Student: The target is a bacterial protein containing a glycoside hydrolase family 13 N-terminal Ig-like domain. Its site is a set of strands and their neighbouring loops, and the binder is a 63-residue miniprotein.

Target sequence: MELTAIYHRPESEYAYLYKEDQLHIRIRTKINDVQKVILHYGDPFIFIEDKYEAKKEMTKVTSDALFDYWQITVSVDFLRIQYLFELLDKEGKGIFM

Starting binder: MTWYFIERFDENGTRRNIMVMSRSDLDELLAYPHRGSPDVRYYRILYPDGTVRTVFVDEELLQ

Modelled complex:
Amino acid sequence: MELTAIYHRPESEYAYLYKEDQLHIRIRTKINDVQKVILHYGDPFIFIEDKYEAKKEMTKVTSDALFDYWQITVSVDFLRIQYLFELLDKEGKGIFM
Amino acid sequence: MTWYFIERFDENGTRRNIMVMSRSDLDELLAYPHRGSPDVRYYRILYPDGTVRTVFVDEELLQ
């Protein structure tokens, strides 16, 4: 898995709020390098061993010659949220970031 | 409503996760910054005007 190709930046086109309650999240990976991307998310103020209460698979929405682009939209109504990514290669080996 | 992005980092400068919260939740975080994992050593708060504030977490600041 090519770590230097992985890109996510909050407060950009990769993470922003729209419609006042919809969090758009995108992450970039090297083309054909990552098999699955899972978003882990939860309430940052619930300190039960840093567990994320929910997870959801992100969708590969586009690709170019160098990169795959993965996206999800989650609701953040009246709740705060924390999140991180799980990236799985073709052999099922994963990293968190 | 305005939401704030916060990046959380360990002592090696590795980003551990990202938070998104309202201003009131951000104010609570800043009042008690050692909230959560013992592995986190600092935060980067990304303000809508493009400024970034770095807040370090120190165990002796949690009196």

How do they meet?

Tutor: The binder's second strand pairs with the backbone of target Ile81 and Tyr83. Its first strand lies against target Pro10, and its helix against target Phe45. All structures and outcomes here come from comparing computed interfaces, not from measurements.

Student: In the first trial, is p.Arg15Phe + p.Gly36Ala bad news for binding?

Tutor: Yes, it is predicted to be bad news, so the starting binder remains the working design. Binder Arg15, in a loop, rests against target His8 and hydrogen-bonds to its backbone. Phenylalanine cannot donate that bond and meets target Met97 instead. Binder position 36 only grazes the target either way. The lost bond is a plausible cause, though the replacements are not separated.

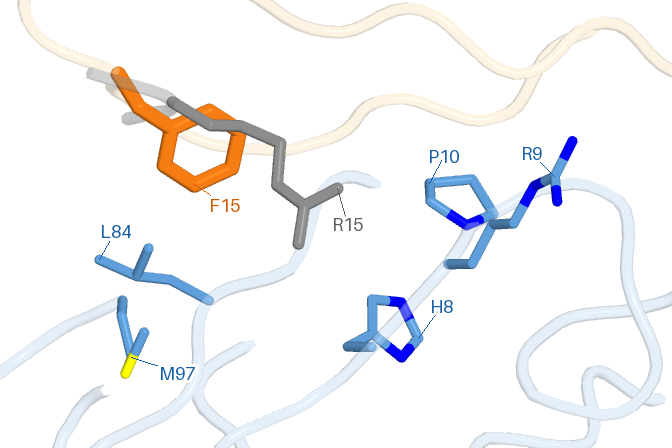
p.Arg15Phe near target His8 and Met97, with the old side chain gray, the new one orange and target residues blue. Here and below, any dashes link polar atoms that lie close in one sampled model; the text follows the consensus of the predictions, so the two can differ.

Student: Which way does p.Ile18Val + p.Met19Ile shift affinity?

Tutor: Neither way; predicted affinity is about unchanged, and the pair is not kept. Both sit on the binder's second strand. Val18 retains the backbone bond to target Tyr83 and the packing on target Pro10 and Tyr83, while Ile19 still meets target Pro44 and Gln82. Similar nonpolar side chains apparently do similar work.

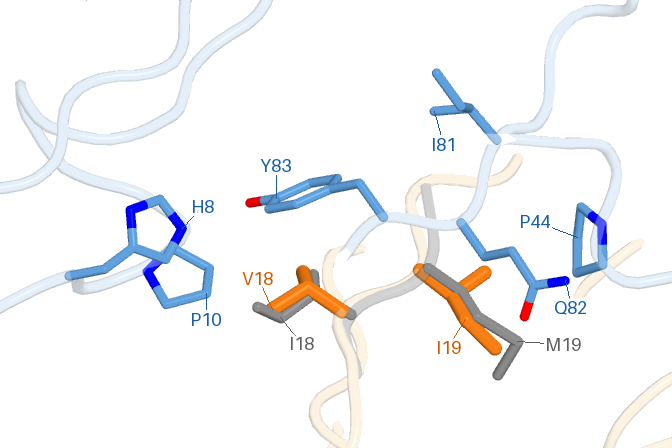
p.Ile18Val + p.Met19Ile with target Pro10, Pro44, Gln82 and Tyr83.

Student: Would the p.Leu29Arg variant outcompete the working design?

Tutor: Plausibly not; they are modelled as evenly matched, so leucine stays. This helix position trades packing on target Phe45 for a hydrogen bond to the backbone of target Pro44. Binder Glu28 picks up contact with that phenylalanine, while binder Arg8 loses its bond to target Gln82. The gains and losses may cancel.

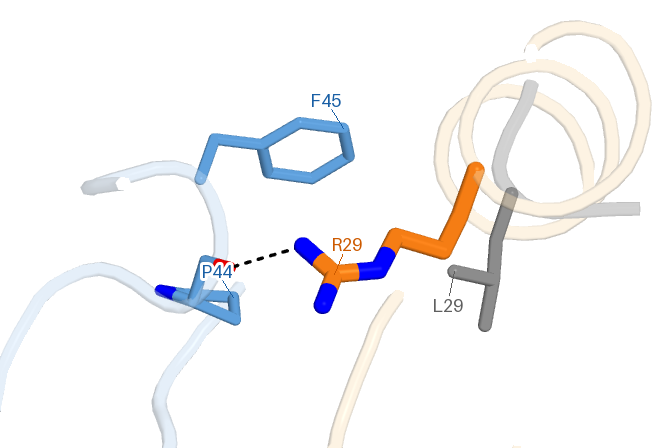
p.Leu29Arg beside target Pro44 and Phe45.

Student: Is p.Arg35Asn bad news for binding?

Tutor: Neither good nor bad in the prediction, and it is not adopted. The long arginine reaches from a binder loop to target Phe45 and Phe47, whereas asparagine only brushes Phe45. That packing seems to contribute little.

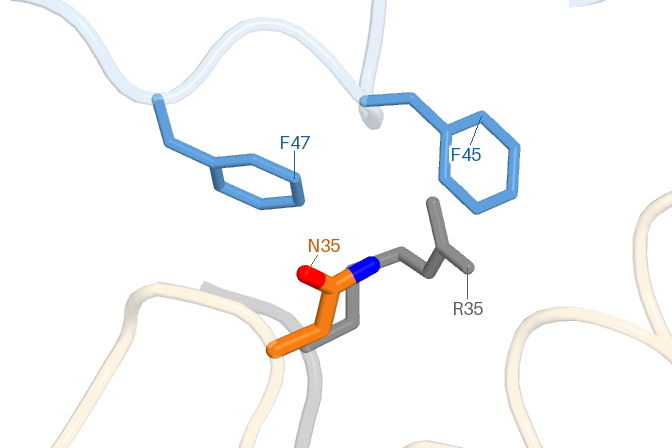
p.Arg35Asn beside target Phe45 and Phe47.

Student: Predict the direction in which p.Arg15Ser shifts affinity.

Tutor: Downward; affinity is expected to drop, so arginine stays. Serine makes no lasting target contact, giving up both the packing on target His8 and the bond to its backbone. Binder Phe5, Glu7 and Leu46 each lose a contact too. With the phenylalanine trial, this suggests that the position needs a long hydrogen-bond donor.

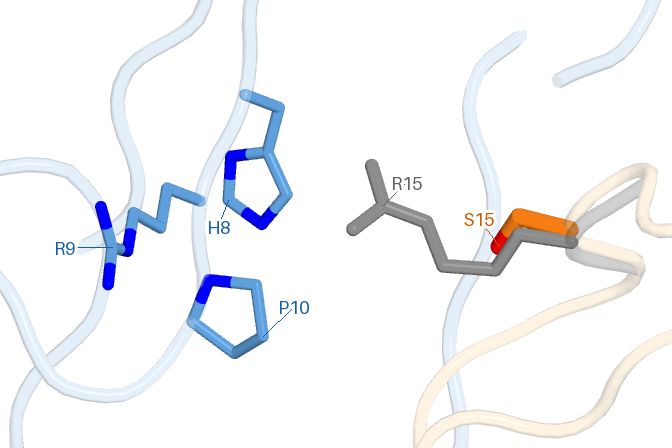
p.Arg15Ser with target His8, Arg9 and Pro10.

Student: Would p.Met19Tyr outcompete the working design?

Tutor: Yes, the prediction is that it would, and it becomes the working design. Tyrosine lies against target Pro44 and Gln82, as methionine does, but its broad, rigid ring may cover them better. Elsewhere, binder Arg8 trades its bond to target Gln82 for a salt bridge with target Asp50, binder Asp25 settles against target Arg80, and binder Gly36 gains a backbone bond with target Glu49.

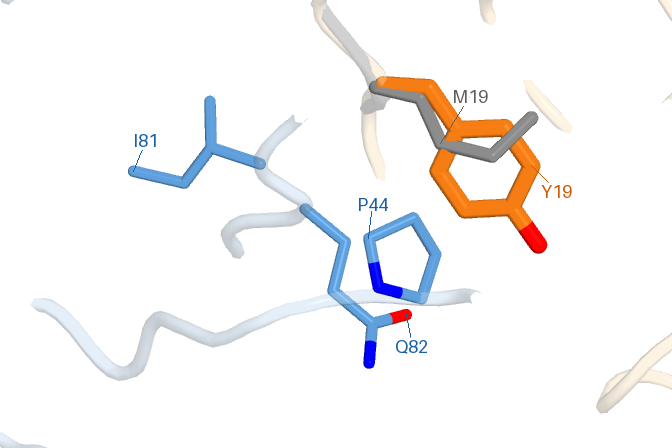
p.Met19Tyr with target Pro44, Ile81 and Gln82.

Student: Is p.Arg15Lys + p.Ile18Glu bad news?

Tutor: Yes, very bad news for predicted binding, and both are discarded. The binder has no reliable placement, so new contacts cannot be described. Binder Ile18 normally sits against target Pro10 and Tyr83 within the strand pairing, where burying a charge would probably be costly. Lysine might also fail to reproduce arginine's bond to target His8, so neither replacement takes the blame alone.

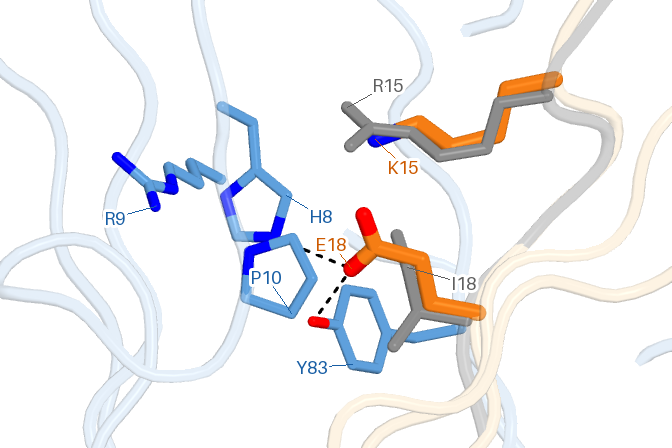
p.Arg15Lys + p.Ile18Glu with target His8, Pro10 and Tyr83.

Student: Where does p.Asp25Ala + p.Leu46Phe send affinity?

Tutor: Downward; computed affinity drops, and the pair is left behind. In the binder's helix, Asp25 touches target Phe45 and forms a salt bridge with target Arg80, whereas alanine hardly reaches the target. On the binder's third strand, Phe46 keeps leucine's contacts with target Pro10 and Glu11 and adds Arg9. Losing the helix's polar contact may be the cost, although binder Arg8 and Asn17 also lose polar contacts.

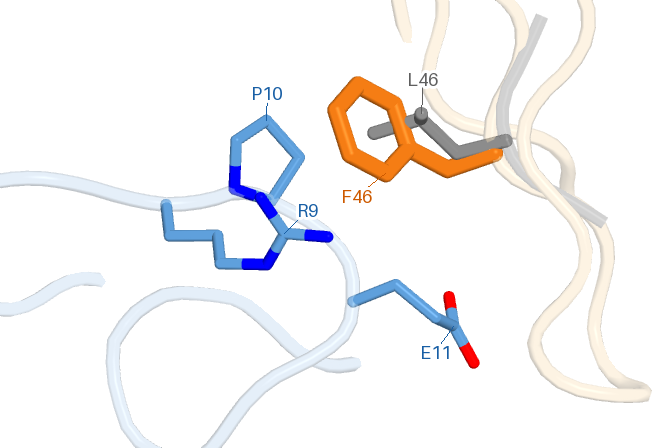
p.Leu46Phe with target Arg9, Pro10 and Glu11.

Student: Would p.Ile18Val + p.Asp25Asn win the target from the working design?

Tutor: Yes, it is predicted to, and both replacements join Tyr19 in the working design. Val18 preserves isoleucine's contacts. Asn25 gives up the salt bridge but hydrogen-bonds to target Arg80 and to the backbone of target Phe78 and Leu79. Binder Ser22 also gains a backbone bond to that leucine. An amide can donate hydrogen bonds as aspartate cannot, which may suit this target loop, though the trial does not isolate it.

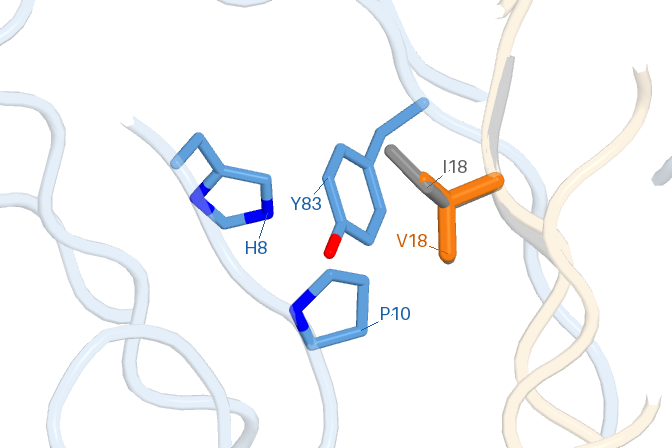
p.Ile18Val with target His8, Pro10 and Tyr83.

Student: Is p.Gly36Val + p.Leu46Phe bad news for binding?

Tutor: No, neither good nor bad as modelled, so neither is kept. Binder Val36 only skims target Ile48, much as glycine does. Binder Phe46 again adds target Arg9, while binder Asn25 loses its bond to target Phe78. The extra bulk brings no evident benefit.

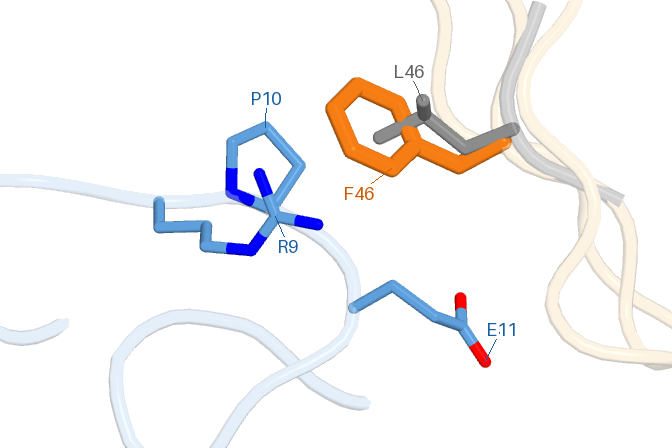
p.Leu46Phe beside target Arg9, Pro10 and Glu11.

Student: Predict how p.Asn17Ser + p.Gly36Val shifts affinity.

Tutor: In neither direction; expected affinity holds about level, and the working design stands. On the binder's second strand, Asn17 hydrogen-bonds to target Tyr52 and Gln82. The shorter serine loses both bonds and touches target Leu84, while Val36 has no stable contact. Those bonds may gain little over bonding to water.

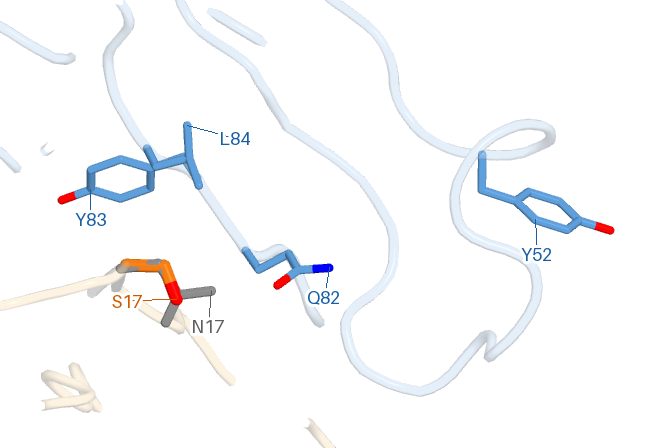
p.Asn17Ser with target Tyr52, Gln82 and Leu84.

Student: Would p.Asn17Ser + p.Leu46Phe outcompete the working design?

Tutor: Plausibly not; they look evenly matched in the prediction, so nothing is carried forward. Here binder Ser17 does bond to target Gln82, though not Tyr52, and binder Phe46 adds target Arg9. Binder Arg44 also comes near that like-charged arginine, which might offset the added packing.

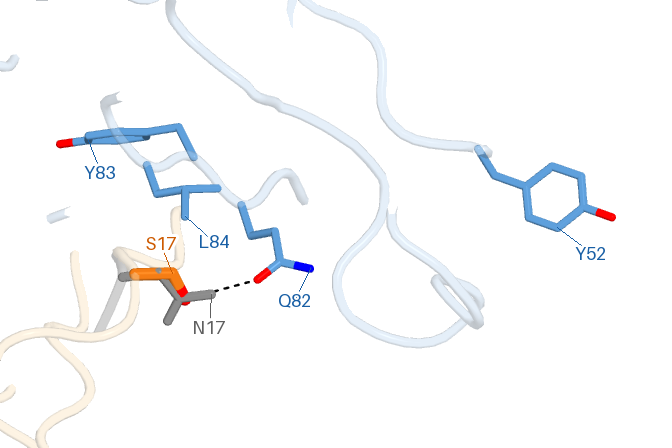
p.Asn17Ser among target Tyr52, Gln82, Tyr83 and Leu84.

Student: Is p.Met21Pro + p.Asn25Glu bad news?

Tutor: Yes, predicted binding is far worse, and both are dropped. Binder Met21, on the second strand, lies against target Pro44 and Phe45; proline leaves them for target Leu79. Binder Glu25 makes a salt bridge with target Arg80 but lacks asparagine's bonds to the target backbone. The whole binder shifts, and its Phe5 loses target Ala15, Leu17 and Leu23. Proline may distort the pairing strand, and glutamate may fit the loop poorly, but their shares are unknown.

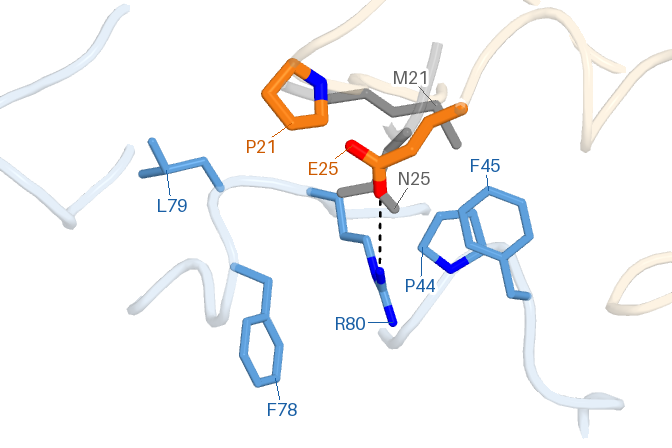
p.Met21Pro + p.Asn25Glu with target Pro44, Phe45, Leu79 and Arg80.

Student: In which direction does p.Phe5Leu + p.Ser22Ala move affinity?

Tutor: Sharply downward in the prediction, so the working design is retained. From the binder's first strand, Phe5 spans target Pro10, Glu11, Ala15, Leu17 and Leu23. Leucine reaches only Pro10 and Ala15 of that patch. In the binder's loop, Ala22 keeps serine's packing and backbone bond with target Leu79. That points to the missing ring as the likelier cause, without isolating it.

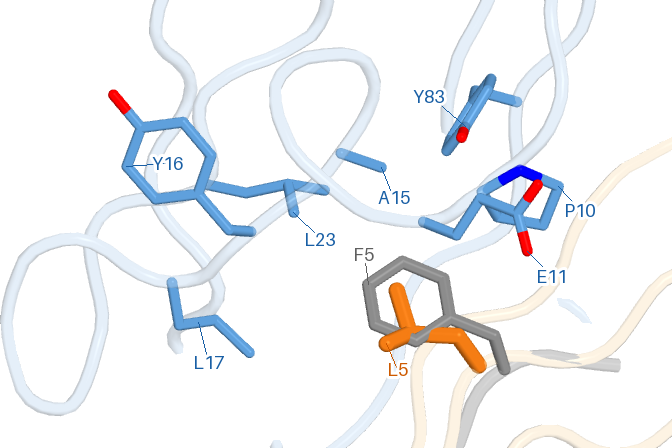
p.Phe5Leu with target Pro10, Glu11, Ala15, Leu17 and Leu23.

Student: Would p.Leu46Phe alone outcompete the working design?

Tutor: Plausibly not; their computed binding is similar, and leucine stays. Either side chain rests on target Pro10 and Glu11. Binder Phe5 gains target Tyr16, while binder Asn25 loses its bond to target Phe78. This neutrality suggests that p.Asp25Ala drives the loss in the earlier pairing, although the surrounding design differs.

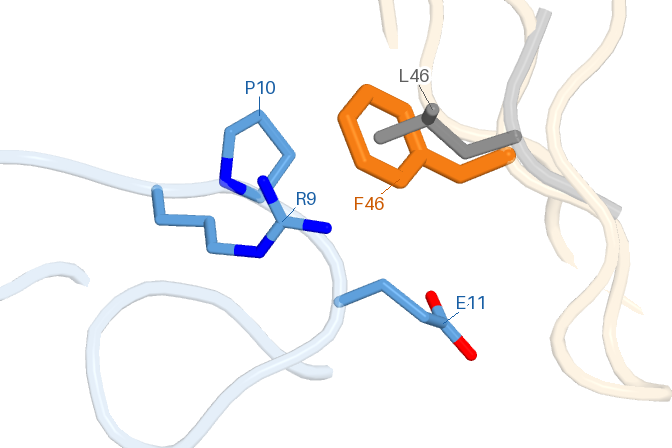
p.Leu46Phe near target Arg9, Pro10 and Glu11.

Student: Is p.Arg16Lys + p.Tyr19Phe bad news for binding?

Tutor: Neither good nor bad by prediction, and the pair is not taken up. Binder position 16, on the second strand, scarcely meets target Leu84 with either side chain. Binder Phe19 keeps tyrosine's contacts with target Pro44 and Gln82, suggesting that the ring matters more than the hydroxyl.

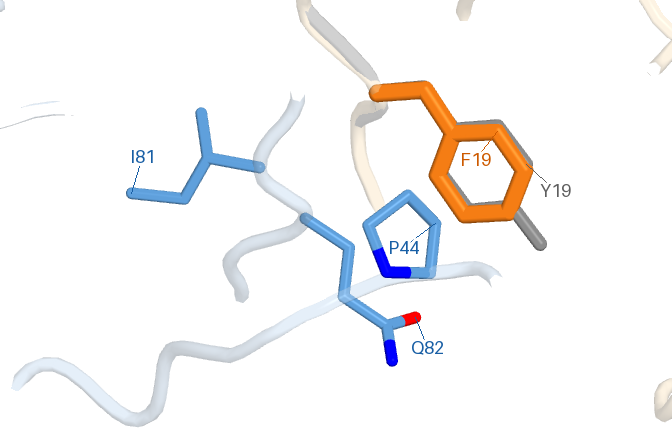
p.Tyr19Phe with target Pro44, Ile81 and Gln82.

Student: Which design comes out best overall?

Tutor: The one carrying p.Ile18Val + p.Met19Tyr + p.Asp25Asn, which is predicted to bind better than the start.

Its sequence: MTWYFIERFDENGTRRNVYVMSRSNLDELLAYPHRGSPDVRYYRILYPDGTVRTVFVDEELLQ

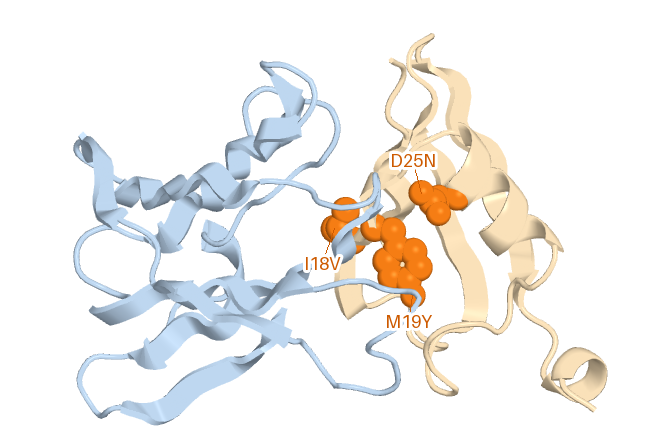
The whole final complex, with the target pale blue, the binder pale orange and side chains that differ from the start as orange spheres.

Student: What does this target want from a binder?

Tutor: The predictions favor a strand paired with target Ile81 and Tyr83 through binder positions 20 and 18, with nonpolar side chains such as valine at both. Between them, they favor an aromatic ring at 19 over target Pro44 and Gln82. Around that strand, they favor binder Phe5 on the largely nonpolar patch, Arg15 reaching the backbone of target His8, and an amide at 25 bonding to the target loop from Phe78 to Arg80.

Binder positions 16, 17, 29, 35, 36 and 46 appear to tolerate certain replacements without gaining from them. The predictions argue against shortening Arg15 to serine and, on the evidence of paired replacements, against a charge at 18, proline at 21, alanine or glutamate at 25, and losing the ring at 5.